# Fitting a minibinder to a tautomerase family protein

The surface this binder covers is a patch of helices and loops on a tautomerase family protein from Gammaproteobacteria. Acidic side chains line its helical parts, while its loops offer arginines among small alanines and serines. The binder, a 94-residue minibinder, lays its first and third helices across the patch.

Target sequence: MPLTRISLGTAWRPAEFAQLSALFHECLVAEFDVPSADRFQFIERAADEQRIYDPHYLSEGRSARFVLFHIFAGKPRSRAQKQGLYRRLCARLDDEMAVSPQDVMVVIQFNQLEDWSFSAGKMADE

Starting binder: VRPLTEEERREADRRRVLRLYREHLQRFLRRHGPNLTPEQAQFLQRFLQQLQQNPPQPSDEDIDRFILIIQEVLRRAGGGEQARENRRERWNYN

The predicted pose of the binder on its target:
């Protein structure tokens, strides 16, 4: 079960959030074998002065539509699965939502099921 | 030399986003034009004309409508079809 924090700036309009959520989830389903019902996403839209980043660090230019997908996953994924996710996400965001691939950043933090408690103080691996 | 004022920065950001929308709409019309209703096509062509003005000044209502039309057309034509194609491609590679 991945949990993702999606960091956006004010150039993203609320009308776009449902499409962004569905698009990203479909990428996880296709590339990380995530069950279609397993969606945990927090879309975090922040003021421009709270988002400090280098427009050109390993990018040909980030715009105000720069988006970060910060993914937490309790089950490992292969290098091929990760590359597939990055490629599919960038392609679909560009094609369907007018997001430049230069505006897409992904960071994945893998941990263990014992690092998760979904509710009631219970361990996820018990 | 002088840092942009807050107003100048916001206008520069707005113009950049509108340029991205213009480029996206141009690609969208080429690829999905046959899938548009006459009403959708008429609106999107008028909206493209607005995005091509100098400076472009579309209303927030028209931007939201543009977004919703694109979402509807892509959802109908792309979501299910894209997922099927992607599953076949992954299967073929694996």
């Amino acid at each position: 079960m991945p949990l993702t924090r999606i960091s956006l700036g004010t150039a993203w309009r609320p009308a776009e959030f449902a499409q962004l959520s569905a698009l990203f989830h479909e990428c996880l389903v296709a590339e990380f074998d995530v069950p279609s019902a397993d969606r945990f996403q927090f879309i975090e839209r922040a003021a421009d002065e709270q988002r400090i980043y280098d427009p050109h660090y390993l990018s040909e230019g980030r715009s105000a539509r720069f988006v970060l997908f910060h993914i937490f996953a309790g089950k490992p994924r292969s290098r091929a699965q990760k590359q597939g996710l990055y490629r599919r996400l960038c392609a679909r965001l560009d094609d369907e939502m007018a997001v430049s691939p230069q505006d897409v950043m992904v960071v994945i933090q893998f941990n263990q099921l014992e690092d998760w408690s979904f509710s009631a103080g219970k361990m996820a691996d018990e | 030399v002088r840092p942009l004022t807050e107003e100048e920065r916001r206008e520069a950001d707005r113009r950049r986003v509108l340029r991205l929308y213009r480029e996206h709409l141009q690609r969208f019309l080429r690829r999905h034009g046959p899938n548009l209703t006459p009403e959708q096509a008429q609106f999107l062509q008028r909206f493209l004309q607005q995005l091509q003005q100098n400076p472009p000044q579309p209303s927030d209502e028209d931007i939201d409508r543009f977004i919703l039309i694109i979402q509807e057309v892509l959802r109908r034509a792309g979501g299910g079809e894209q997922a099927r194609e992607n599953r076949r491609e992954r299967w073929n590679y694996n």

All structures and binding changes here are a computational model's predictions, not experimental observations.

Binder helix 1 runs past the target's S63–R65 loop and on to its D94–A98 stretch. Binder helix 3 meets target R13, A15, E16, Q19 and E96. Each trial makes one or two swaps in the reference, meaning the best design so far, and is judged against it. Swaps always name binder residues, and they are carried forward only when the variant becomes the new reference.

## Helix 3 at target R13

Trial 1. If D64->P is made, does binding to the target suffer?

Result: Yes, predicted binding suffers. In the reference, binder D64 forms a salt bridge with target R13, whereas the variant cannot be placed on the target with confidence. Proline removes the negative charge and lacks the backbone NH that a helix uses for hydrogen bonding. Either could account for the loss.

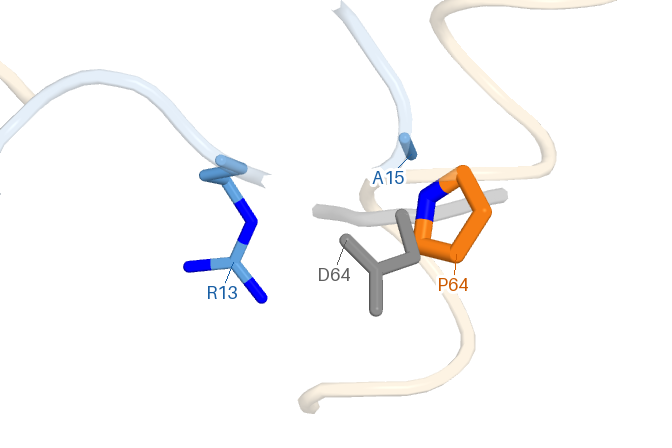
D64->P near target R13 and A15, with the variant overlaid on the reference pose, the old side chain gray, the new one orange and target residues blue. Each close-up shows one of several predicted models, with close polar atoms joined by dashes; only those that persist from model to model count as bonds in the text.

## Helix 1 along the target's S63–R65 loop

Trial 2. Rank L20->M against the reference: which binds the target more strongly?

Result: The variant is predicted to be stronger, and it becomes the reference. Binder L20 only grazes target S63 and A98, while M20 rests against S63. Methionine is longer than leucine and unbranched, which probably lets it reach the loop while keeping the position hydrophobic.

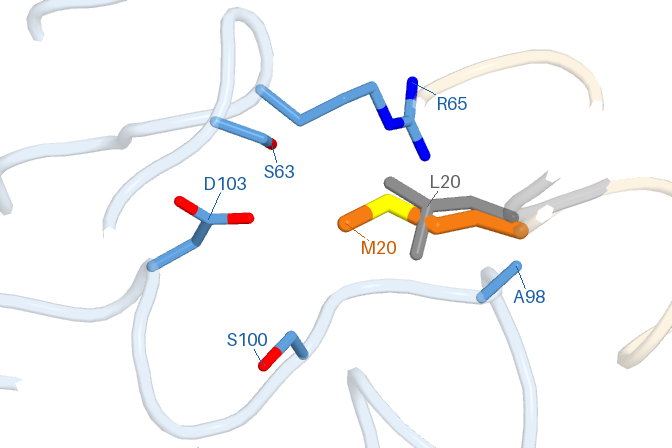
L20->M with target S63, R65, A98, S100 and D103.

Trial 3. Is the variant with V17->Q and Y21->F a gain or a loss for binding?

Result: Seemingly a large loss, as modelled. Binder V17 sits against target R65, and binder Y21 lightly brushes target A11, R13, E16 and R65. With both swaps, no reliable bound arrangement emerges. Glutamine may be too long for the valine's space, and phenylalanine removes a hydroxyl near charged residues, but this trial cannot divide the blame.

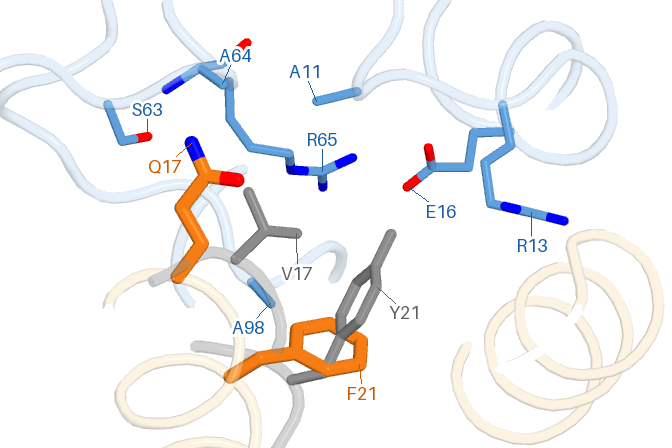
V17->Q and Y21->F overlaid on the reference pose, near target A11, R13, E16 and R65.

Trial 4. Would R16->K strengthen the binder's grip on the target?

Result: No, predicted binding stays roughly where it is, and R16 remains. Binder R16 hydrogen-bonds to the backbone of target G61 and R62 and lies against S63. Lysine keeps the positive charge and the S63 contact but drops the hydrogen bonds, which suggests that they add little overall.

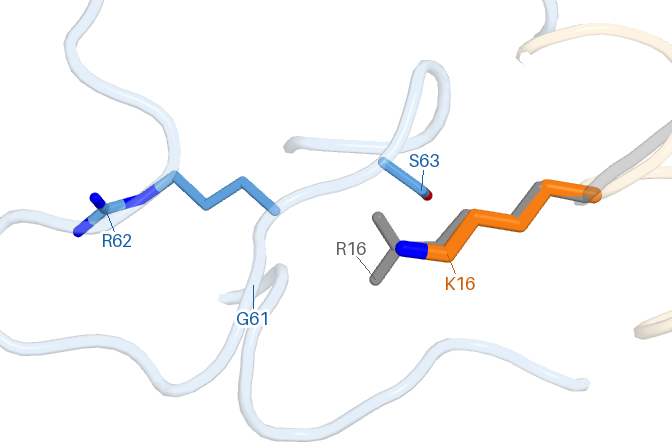
R16->K beside target G61, R62 and S63.

## Contacts at target S63 and Q19

Trial 5. If M20->Q and Q71->F are made together, does binding suffer?

Result: Yes, it is expected to suffer. Binder Q20 only skims target S63, R65 and A98, giving up methionine's closer fit. On helix 3, binder Q71 hydrogen-bonds to target Q19 and the backbone of A15. F71 lies against target A18 and Q19, but its ring cannot make those bonds.

The binder also moves: its D13 nears the like-charged target D48, its D64 meets target A15, and its R16 loses the bond to target G61. Either swap, or the movement, could be responsible.

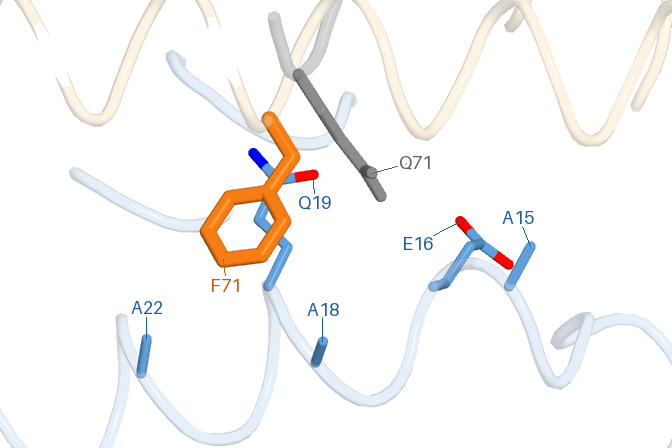
Q71->F among target A15, E16, A18, Q19 and A22.

## Helix 1 at target D94 and D95

Trial 6. Rank R27->L against the reference: which binds more strongly?

Result: The reference, by a wide predicted margin. Binder R27 makes only glancing contact with target D94 in this reference, yet the leucine variant has no dependable placement. So light a contact does not explain so large a loss. R27 does form a salt bridge with D94 in the starting design, so attraction to this acidic stretch may be what leucine gives up.

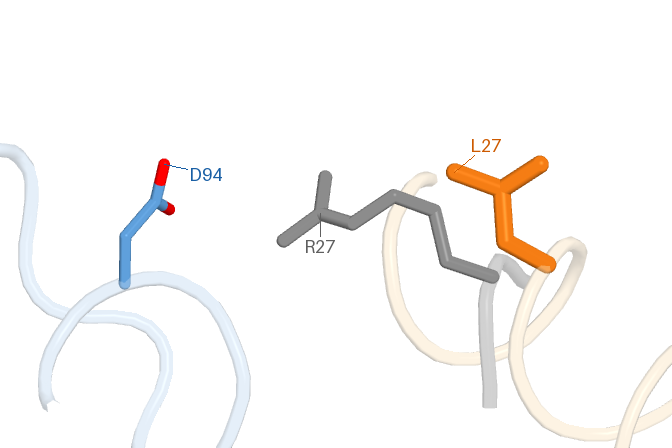
R27->L overlaid on the reference pose, next to target D94.

Trial 7. Is R31->M a gain or a loss for binding, in your view?

Result: A predicted loss. Binder R31 forms a salt bridge with target D95, and with methionine the binder's position becomes uncertain. Methionine retains much of arginine's length and flexibility, so the missing charge is the likely cause.

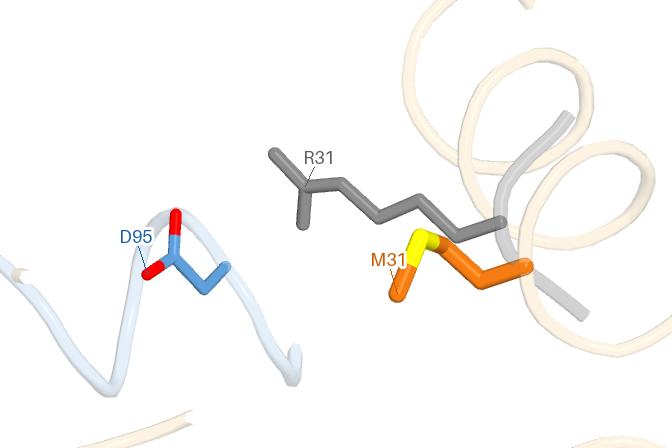
R31->M beside target D95.

## Along helix 3

Trial 8. Would I63->E together with E89->Y strengthen the grip?

Result: No, the computed grip weakens greatly. Binder I63 leans on target R13, while binder E89 scarcely reaches target A30. The variant yields no trustworthy complex. A glutamate near an arginine may look attractive, but E63 replaces a nonpolar contact and adds an acid beside binder D60 and D64. That is a plausible cost, although E89->Y may also contribute.

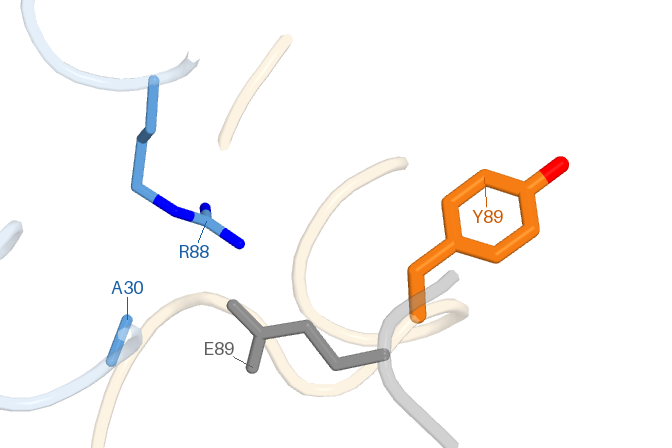
E89->Y with target A30 and R88.

## The target-facing side of helix 1

Trial 9. If V17->I is made, does binding suffer?

Result: Yes, the model predicts that it does. Valine fits against target R65, while the isoleucine variant cannot be positioned reliably. Isoleucine has the same character with just one more carbon. Since the variant carrying the longer glutamine also loses, space here may be tight.

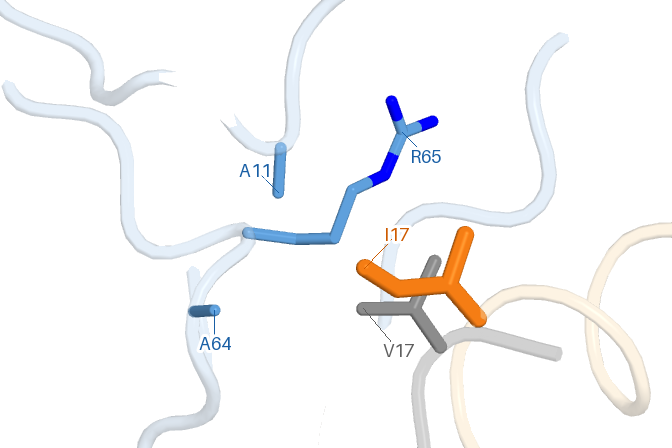
V17->I near target A11, A64 and R65.

Trial 10. Rank H24->I against the reference: which binds more strongly?

Result: The reference is predicted to bind far more strongly. Binder H24 lies against target E96 and A98, and with isoleucine no convincing binding mode appears. A flat ring with polar atoms probably suits this partly acidic surface better than a branched hydrocarbon does.

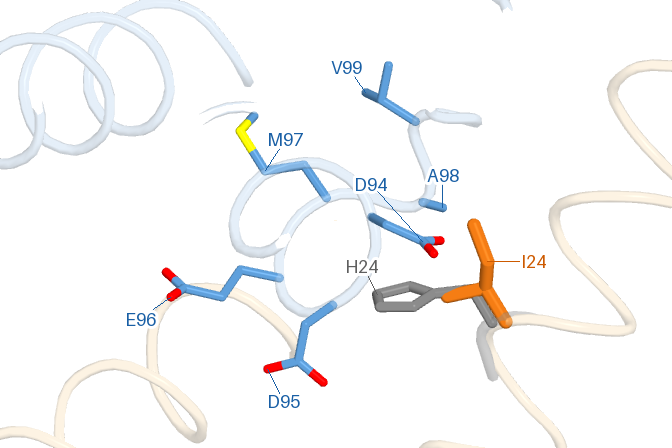
H24->I overlaid on the reference pose, beside target D94 through V99.

Trial 11. Would you call R16->Q a gain or a loss for binding?

Result: Seemingly a gain in predicted binding, and the variant becomes the reference. Like lysine, glutamine keeps the contact with target S63 and loses the backbone bonds to G61 and R62. The binder shifts, bringing its D13 near target D48, a pairing that should repel. The contacts therefore do not explain the gain. Since lysine only ties with arginine, a neutral side chain may suit this spot near target R62.

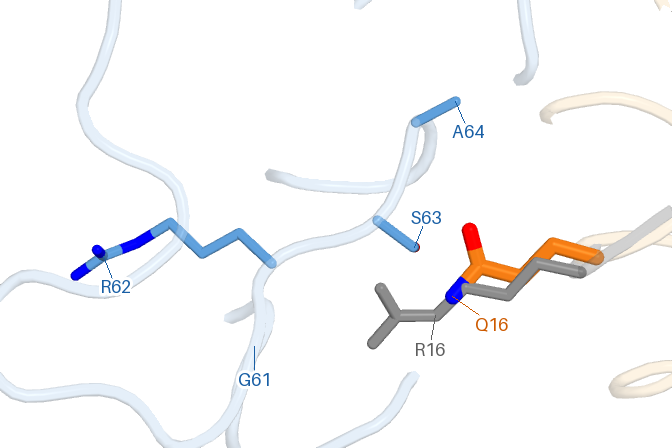
R16->Q beside target G61, R62, S63 and A64.

Trial 12. Would E6->R together with M20->L strengthen the grip?

Result: No, the modelled grip weakens. Binder E6 sits near the like-charged target E49, and R6 removes that repulsion but hardly makes contact. Binder L20 gives up the fit against target S63 and only brushes R65 and A98. The binder resettles, its H24 gaining a hydrogen bond to the backbone of target E96 and a contact with M97. The loss agrees with the preference for methionine in trial 2, though the effect of E6->R alone is unknown.

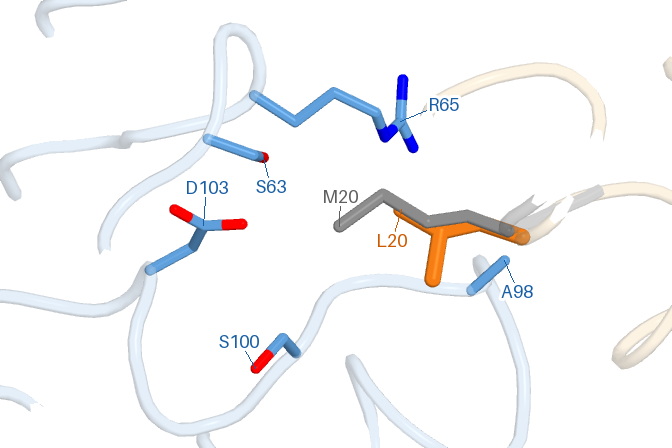
M20->L with target S63, R65, A98, S100 and D103.

## The binder's tail

Trial 13. If Y93->N is made, does binding suffer?

Result: No, predicted binding holds steady, and the reference keeps Y93. Neither side chain makes lasting contact with the target from this loop. That probably explains the tolerance, even though the binder's placement changes.

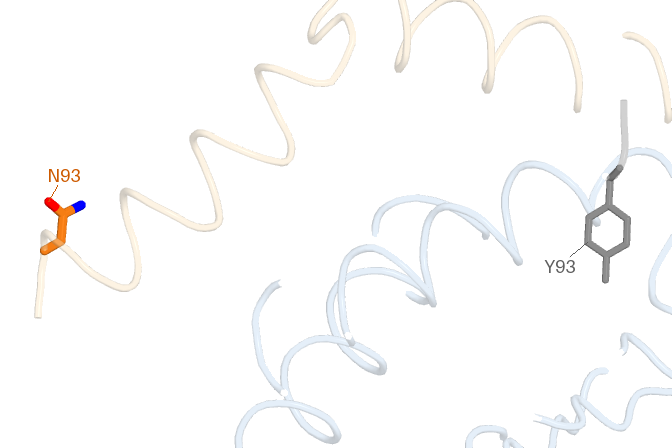
Y93->N, with the old binder overlaid on the new pose and no target residue close enough to draw.

## Side chains facing target S63 and Q19

Trial 14. Rank M20->Y against the reference: which binds more strongly?

Result: The reference, and the computed gap is large. Binder M20 nestles against target S63, whereas the tyrosine variant finds no well-defined seat. A broad, rigid ring may not fit where a slender chain does. Taken with the leucine and glutamine variants, this suggests a need for reach, flexibility and nonpolar character together.

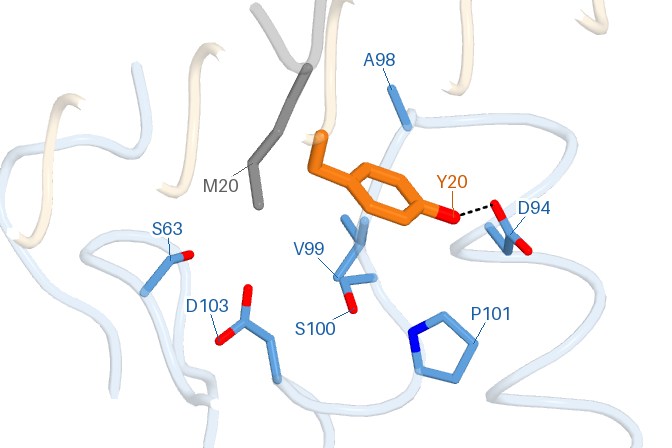
M20->Y among target S63, D94, A98, S100 and D103.

Trial 15. Is Q71->L a gain or a loss for binding?

Result: A large predicted loss. Leucine still touches target Q19, but it cannot make glutamine's hydrogen bonds to Q19 and the backbone of A15. It may cover these polar groups without offering them a partner.

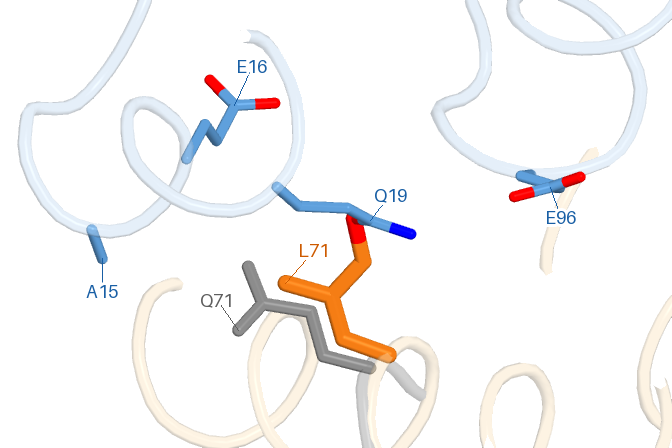
Q71->L near target A15, E16, Q19 and E96.

Trial 16. Would Q71->H together with Y93->P strengthen the grip?

Result: No, expected binding is about the same, so neither swap is kept. The binder shifts, and its position 93 still has no stable contact. Binder H71 rests on target Q19 without glutamine's hydrogen bonds. Leucine loses the same bonds and fares much worse, so polarity may matter more than those particular bonds, although the accompanying proline leaves some doubt.

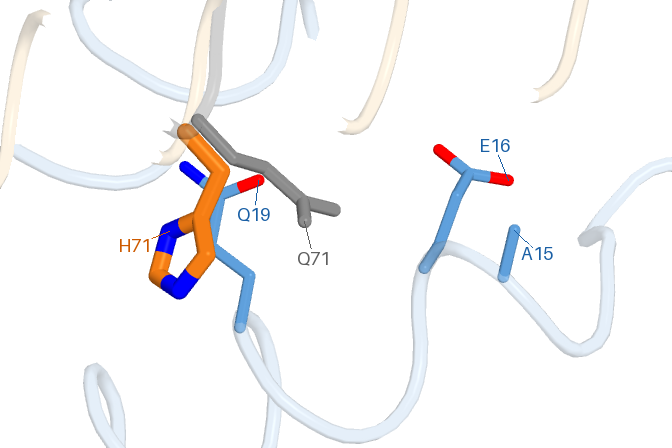
Q71->H beside target A15, E16 and Q19.

## The target's D94–A98 stretch and the end of helix 3

Trial 17. If H24->Y and W91->E are made together, does binding suffer?

Result: No, predicted binding improves, and the variant becomes the reference. Where binder H24 lies against target E96 and A98, Y24 lies against D95 and A98 and hydrogen-bonds to the backbone of D95. Tyrosine keeps the flat ring that isoleucine lacks and carries a polar group farther out. Neither W91 nor E91 on the binder touches the target consistently. Y24 is thus the likelier source of the gain, but no variant separates the swaps.

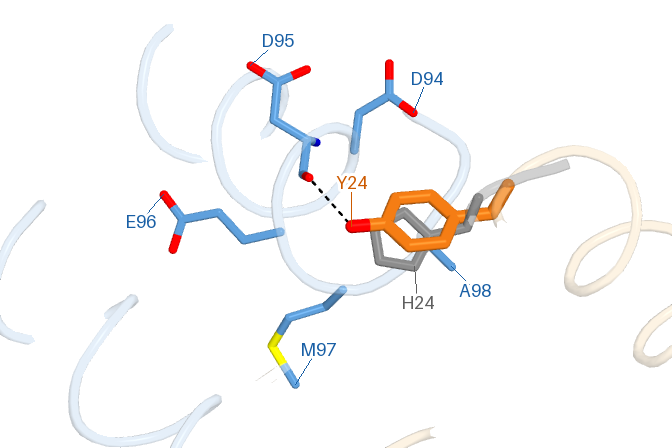
H24->Y beside target D94, D95, E96, M97 and A98.

## The whole interface

The best design overall comes from trial 17 and carries R16->Q, L20->M, H24->Y and W91->E. It is predicted to bind far better than the starting design, and its interface is modelled with confidence.

Final binder: VRPLTEEERREADRRQVLRMYREYLQRFLRRHGPNLTPEQAQFLQRFLQQLQQNPPQPSDEDIDRFILIIQEVLRRAGGGEQARENRRERENYN

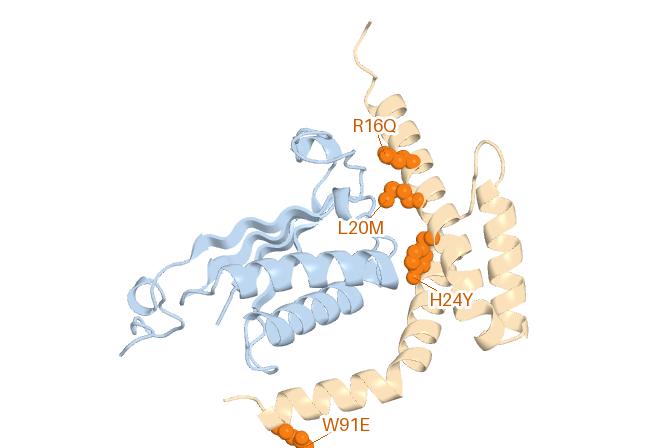
The final complex, with the target pale blue, the binder pale orange and side chains that differ from the start as orange spheres.

Along the target's S63–R65 loop, the predictions favor neutral glutamine at binder position 16, compact valine at 17 and flexible methionine at 20. Facing the target's D94–A98 stretch, they favor a ring with a polar group at 24 and arginines at 27 and 31. Binder R27 forms a salt bridge with target D94 in the final complex. The case for R31 rests on trial 7, as its bridge to target D95 no longer appears.

On helix 3, the favored design surrounds target R13 with acidic D60 and D64 and nonpolar I63 and I67, and sets binder L74 against target E96. Of these, positions 60, 67 and 74 are untested. Binder position 71 does best with a polar side chain, such as glutamine, facing target Q19.

The predictions argue against proline at binder position 64, extra bulk at 17, tyrosine at 20, and nonpolar replacements at 24, 27, 31 and 71. They favor a close fit along the target's loop, with polar or oppositely charged partners for the polar groups on its helices.